# Editing a nanobody against a Sporosarcina DUF503 protein

The target, a DUF503 domain-containing protein from Sporosarcina: MIVYAECSFYIPAAASLKEKRAVLNRMRDRVKNSYNVSVAEIEHQDLWQRTTFALVAVASSKDAAEREVRRAIRLFESNPDWEMTTCTVDYL

The starting nanobody, numbered sequentially along its chain: EVQLVESGGGVVQPGGSLRLSCAASGFTVSSNKMYWYRQAAGIERELIASITKKGSTKYVDSVKGRFTISRDNSENTMYLQMNSLRAEDTGLYYCTAFVLISGSSYYRNHDVYWGQGTLVTVSS

Predicted structure:
């Protein structure tokens, strides 16, 4: 059972790709260390103030996979250094 | 339609004061995160101040103690009070807002809206 999410963010204070990467790396590492999900930036790699992350979980049940993805989304939302602009969740 | 209109820019001597206004329409200033940016010639646009829905404020070090962000819900306007102005404060000042454009209880769709800017010139 696979649950997939795309989360897009605005990073108000980023003034360089280096500053953006610092925010992205910290949040990606926190998600990977806390939940059983794969996470990668999939869009806006060249923009300082925008990013899109994909998250995916696989588990024996849809509920277990969904729990991991939704917990990861909540952790992303808790970060004060960015604003979530859009978030979509798909069940595969 | 979401719109932001800045005003209050002008020419001022060093040490002087200006109050910038950001008049909002299409959303309520008290219900949204809002920001002030500035852009000097030849420099990337810089976030200088922010205010949360709950009224919590943050400033970059270069303006702390000199600039104050506030809002007036009755006029649906955000302000930036700028005191002790310096030459390096010269630039184009923008307000922005992070506004919900559509969504359900679970899925939300927001975007960032920008004004056109107001020019502040600090000259000796």
């Amino acid at each position: 059972m696979i649950v997939y999410a795309e989360c897009s963010f605005y990073i108000p204070a980023a003034a360089s790709l280096k500053e953006k990467r610092a925010v992205l790396n910290r949040m990606r590492d926190r998600v990977k260390n806390s939940y059983n999900v794969s996470v990668a930036e999939i869009e806006h790699q060249d923009l300082w103030q925008r990013t899109t992350f994909a998250l995916v979980a696989v588990a024996s049940s849809k509920d277990a996979a969904e729990r991991e993805v939704r917990r990861a989304i909540r952790l992303f939302e808790s970060n004060p250094d960015w604003e979530m602009t859009t978030c979509t969740v798909d069940y595969l | 339609e979401v719109q932001l209109v800045e005003s209050g820019g002008g020419v001022v001597q060093p040490g002087g004061s200006l109050r910038l206004s950001c008049a909002a329409s299409g959303f309520t200033v008290s219900s949204n995160k809002m920001y002030w940016y500035r852009q000097a010639a030849g420099i990337e646009r810089e976030l200088i101040a922010s205010i949360t829905k709950k009224g919590s404020t943050k400033y970059v070090d270069s303006v702390k103690g000199r600039f104050t962000i506030s809002r007036d819900n009755s006029e649906n306007t955000m302000y930036l009070q700028m005191n002790s102005l310096r030459a390096e404060d010269t630039g184009l000042y923008y307000c922005t807002a992070f506004v919900l454009i559509s969504g359900s209880s679970y899925y939300r769709n927001h975007d960032v809206y920008w004004g056109q800017g107001t020019l502040v010139t600090v000259s000796s």

The site centred on target strand residues Y10, R50 and E83 to V89, bordered by loops and a helix. The nanobody's CDR3 followed the strand, pairing its H110 backbone with that of target T85. Binder K33 and D111 formed salt bridges with target E83 and R50, respectively.

All structures and binding outcomes here were computed, and none was measured. Each variant was built on the incumbent, the best design so far, and its edits were kept only if it took over that role.

## CDR3 along the target strand

The first variant combined F98I and R108G. Binder F98 had rested against target E83, M84 and T85, while R108 only grazed the strand. The prediction: probably a better binder, and the new incumbent. I98 met target Y10 and E83, and binder Y35 reached Y10 while losing its hydrogen bond to E83. Binder H110 gained a hydrogen bond to the target T85 backbone. Smaller residues may have let the loop settle, though neither edit was tested alone.

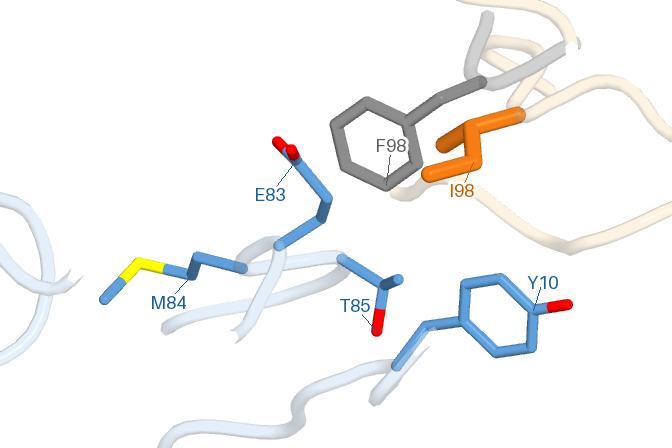
F98I near target Y10, E83, M84 and T85, with the old side chain gray, the new one orange and target residues blue. The close-ups each come from a single predicted structure, whose polar contacts are dashed; the text counts only contacts that most of the models share.

G103P and Y106W changed a glycine with no lasting contact and a tyrosine that touched target V89 and hydrogen-bonded to R70. Next to the incumbent, this variant was predicted to bind about equally well. W106 spread over target E66, R70, I73 and V89 and hydrogen-bonded to Y91 instead, so a broader footprint brought no evident gain.

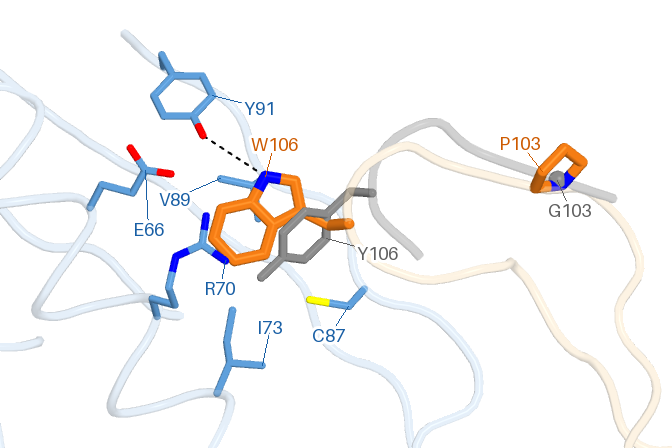
Y106W and G103P, with target E66, R70, I73, V89 and Y91.

N109T replaced an asparagine that lay against target T86. Once it was in the sequence, predicted affinity was lower. T109 only skimmed the strand, binder Y106 lost target R70, and binder Y107 lost target M84. The branched threonine may have shifted this version of the loop.

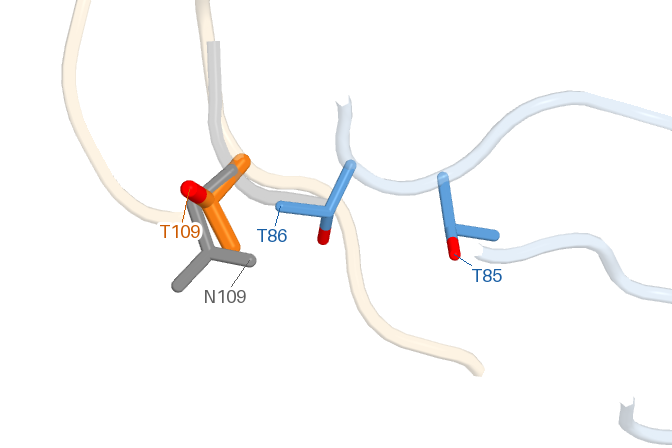
N109T beside target T85 and T86.

Next came I98V, Y107F, N109G and V112Y. Binder I98 and V112 had both touched target Y10, and N109 touched target T86. Binder Y107 lay along target M84 to C87, hydrogen-bonding to the M84 backbone. The computed verdict was a probably far weaker binder. No reliable bound structure emerged, leaving the cause unresolved.

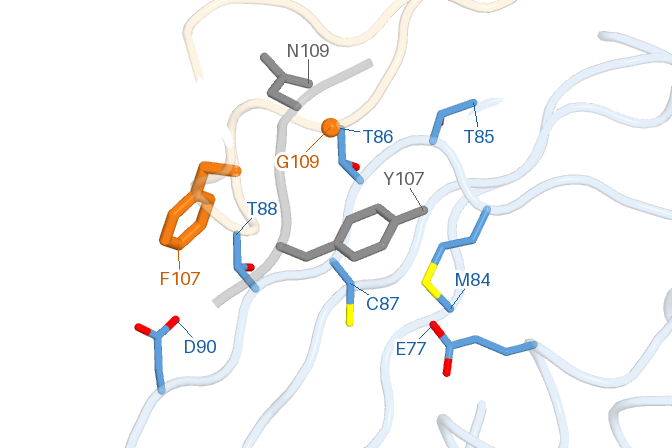
Y107F and N109G laid onto the earlier design's pose, near target M84 to T88.

I98N and Y107F again altered the isoleucine against target Y10 and E83 and the tyrosine along the strand. Compared with the incumbent, the variant was predicted to bind far worse. Its placement was uncertain, but a polar amide may have been a poor partner for the ring of target Y10.

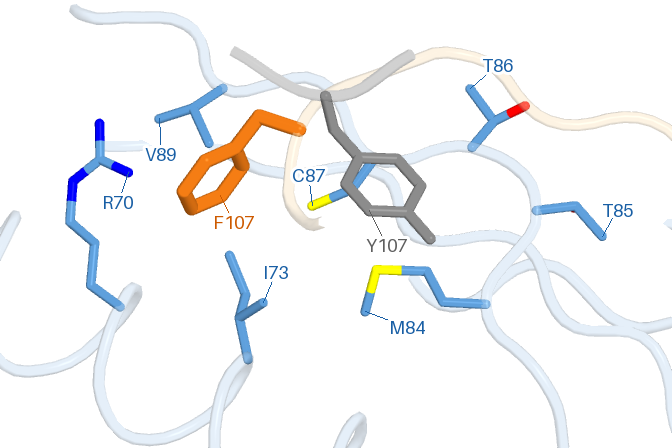
Y107F with target R70, I73 and M84 to C87.

## CDR1 and CDR3, from target P12 to R70

Y35V, T96I, Y106R and Y107A spanned the site. Binder Y35 had covered target Y10 and P12, T96 brushed Y10, and Y106 and Y107 held target R70 and the strand, respectively. With these edits in place, predicted affinity was far lower. The complex could not be modelled confidently. Removing three aromatic rings plausibly cost much of the packing.

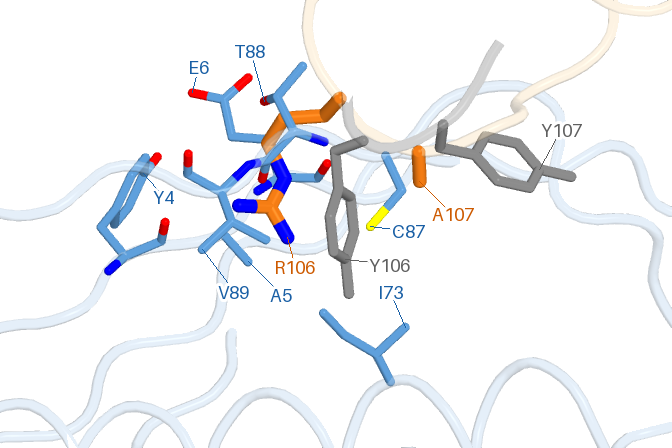
Y107A and Y106R laid onto the earlier design's pose, near target I73 and C87 to V89.

Y106R, Y107F, G108A and N109I rewrote the CDR3 stretch that had faced target R70 and M84 to C87. The prediction: probably a worse binder. Its contacts were uncertain, although R106 might have been repelled by the like charge of target R70.

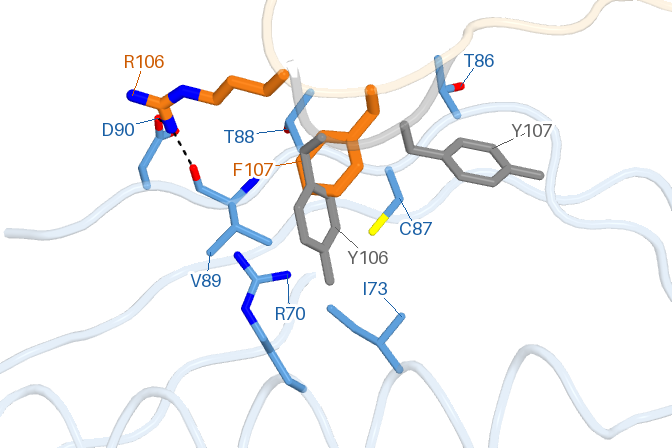
Y107F and Y106R with target R70, I73 and T86 to D90.

Y35V, Y107R, G108A and V112T changed two binder residues on target Y10, namely Y35 and V112, and two along the strand. Against the incumbent, modelled binding was far worse. No dependable arrangement was found, but the smaller residues may have left target Y10 poorly covered.

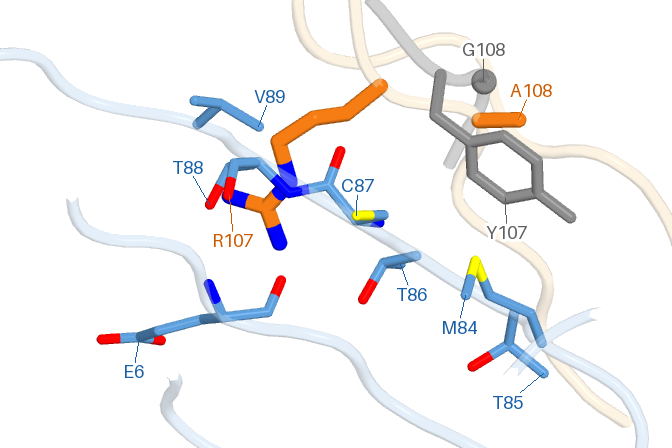
Y107R and G108A laid onto the earlier design's pose, near target M84 to V89.

Y35L and T96R replaced the ring on target Y10 and P12 and the threonine just reaching Y10. Once both were present, computed affinity fell sharply. With no trustworthy structure, either a lost aromatic surface or a bulky new charge could have explained it.

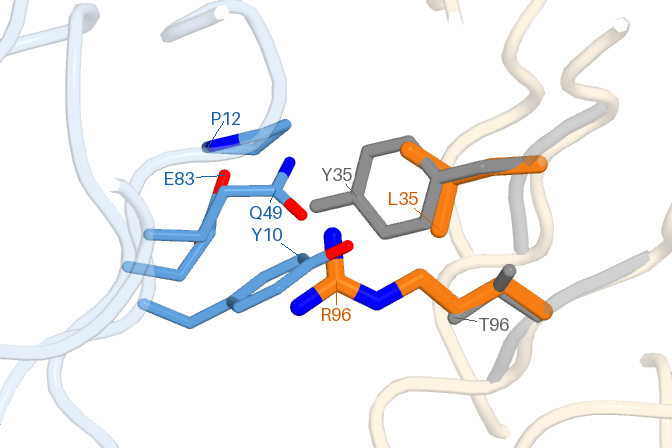
Y35L and T96R laid onto the earlier design's pose, near target Y10, P12, Q49 and E83.

K33T, Y106R, Y107S and G108Y altered the lysine paired with target E83 and the residues facing target R70 and the strand. This was predicted to be probably a weaker binder. R106 and Y108 made backbone hydrogen bonds with target V89 and C87, respectively, and Y108 also bonded to target E77. These gains apparently did not repay losses that included the E83 salt bridge and the R70 contact.

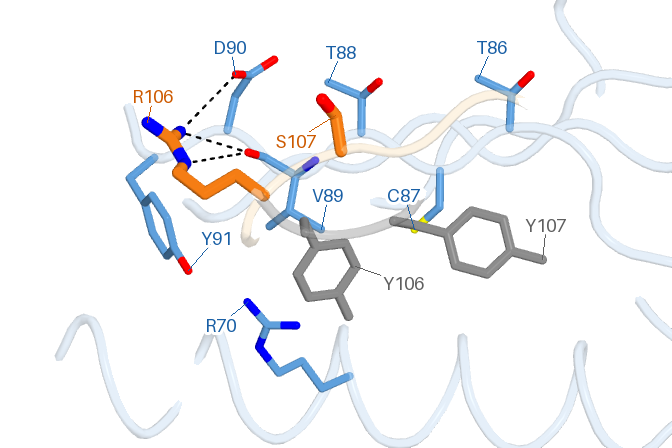
Y106R and Y107S with target R70 and T86 to Y91.

## The target helix and neighbouring strand

Y106E alone replaced the tyrosine touching target R70 and V89. Next to the incumbent, the variant was predicted to bind better, and it took over. E106 formed a salt bridge with target R70, and binder Y107 gained a hydrogen bond to the same arginine. Complementary charge seemed more useful here than the extra surface tryptophan had offered.

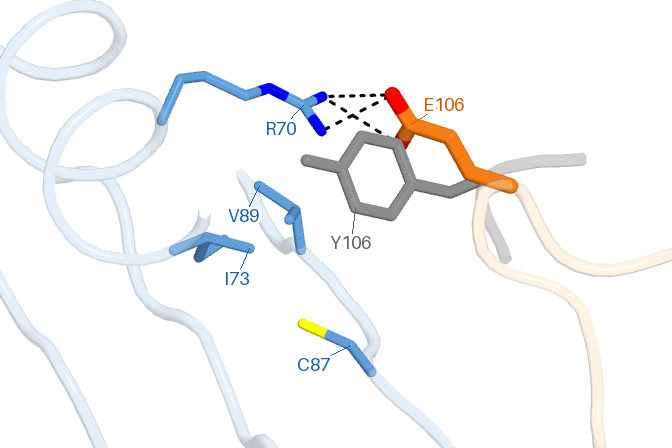
Y106E with target R70, I73, C87 and V89.

G108E and N109T changed a glycine that skimmed target T85 to C87 and the asparagine on target T86. With this pair in the sequence, predicted affinity dropped. Both new residues made only marginal contact, and binder H110 lost packing and a hydrogen bond at target T85, suggesting a disturbed fit along the strand.

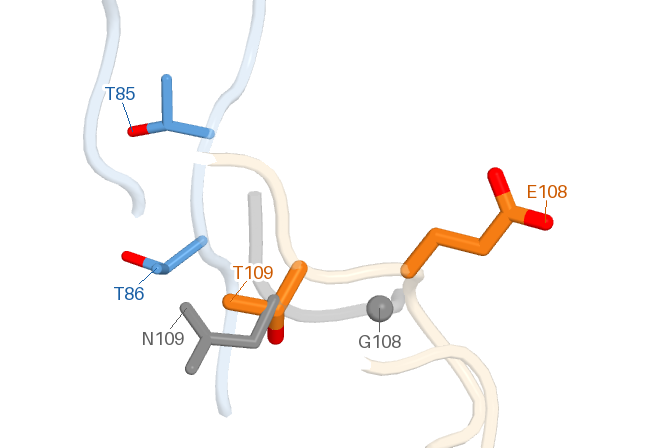
N109T and G108E beside target T85 and T86.

## Packing around target Y10, M84 and T86

Y35W, I98L, G103R and N109T came together. Binder Y35 had touched target P12, I98 target Y10 and E83, and N109 target T86, while G103 had no stable partner. The prediction: probably a better binder, so all four edits were carried forward. W35 spanned target Y10, P12 and E83, and L98 kept only E83. R103 found no lasting contact, and T109 made little. The larger ring was a plausible contributor, but no variant isolated it. N109T, unfavourable earlier, was at least tolerated in this company.

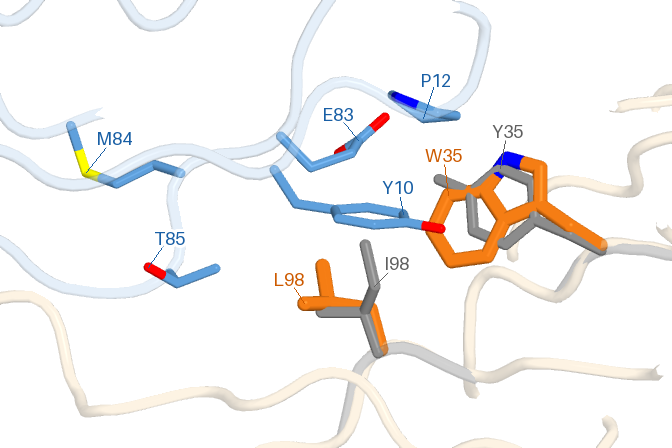
Y35W and I98L with target Y10, P12 and E83 to T85.

Y107F removed the hydroxyl from a tyrosine that now hydrogen-bonded to target R70 and nestled against I73, M84 and C87. Relative to the incumbent, predicted binding was about the same. F107 lost the hydrogen bond but kept the packing, suggesting that the ring mattered more. This also cast suspicion on the edits that had accompanied Y107F earlier, although the surrounding sequence had since changed.

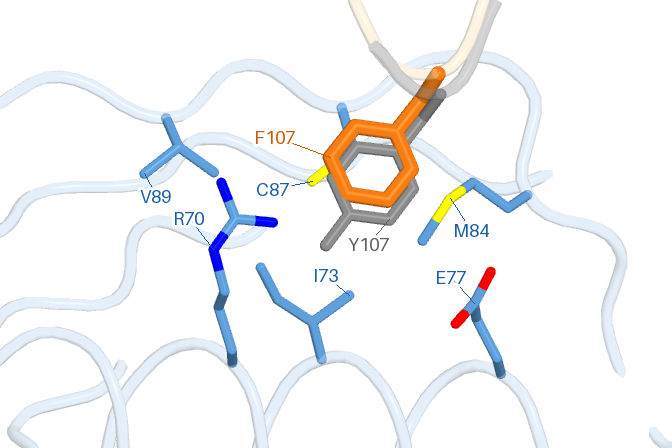
Y107F with target R70, I73, M84 and C87.

W35V and V112H replaced the tryptophan across target Y10, P12 and E83 and the valine against Y10. Once they were in, expected affinity was far lower, and the binder could not be placed reliably. Every variant lacking an aromatic residue at binder position 35 had fared similarly, though each carried other edits.

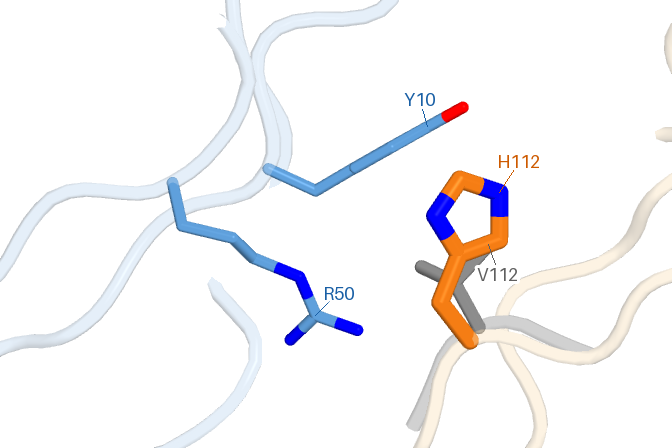
V112H laid onto the earlier design's pose, near target Y10 and R50.

T109M lengthened a side chain that scarcely reached target T85 and T86. The prediction: probably a neutral change, so the incumbent stayed. M109 restored packing against target T86, implying that this contact alone was worth little.

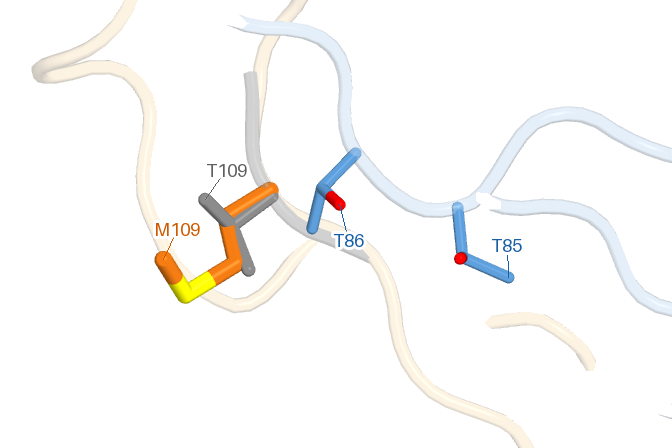
T109M beside target T85 and T86.

## The whole interface

The best design carried Y35W, F98L, G103R, Y106E, R108G and N109T. It was predicted to bind far better than the start, with a confidently modelled interface.

Its sequence: EVQLVESGGGVVQPGGSLRLSCAASGFTVSSNKMWWYRQAAGIERELIASITKKGSTKYVDSVKGRFTISRDNSENTMYLQMNSLRAEDTGLYYCTALVLISRSSEYGTHDVYWGQGTLVTVSS

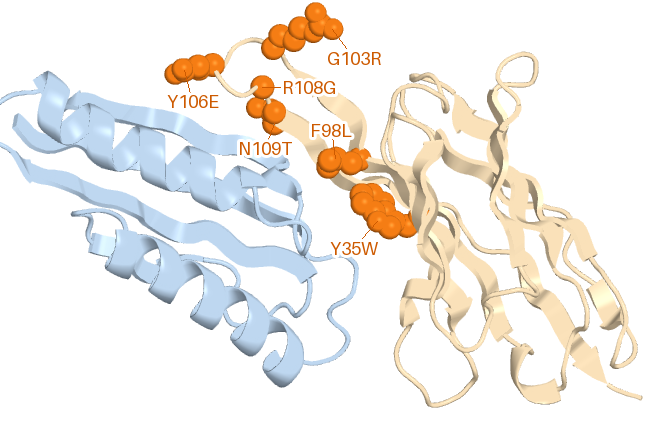
The final complex, with the target pale blue, the binder pale orange and side chains that differ from the start as orange spheres.

The predictions favored an aromatic residue at binder position 35 over target Y10 and P12, with aliphatic residues at 98 and 112 nearby. Toward the helix, they favored glutamate at binder 106 opposite target R70, and tyrosine or phenylalanine at binder 107 against target I73, M84 and C87.

The best design also retained the binder's K33 and D111 salt bridges, the H110 backbone pairing, and framework contacts from Y37, E44 and L47, none of which was tested individually. The predictions argued against valine or leucine at binder 35, asparagine at 98 and arginine at 106, although that evidence came from combined edits. Extra contact at binder 106 or 109 was not enough in itself to improve predicted binding.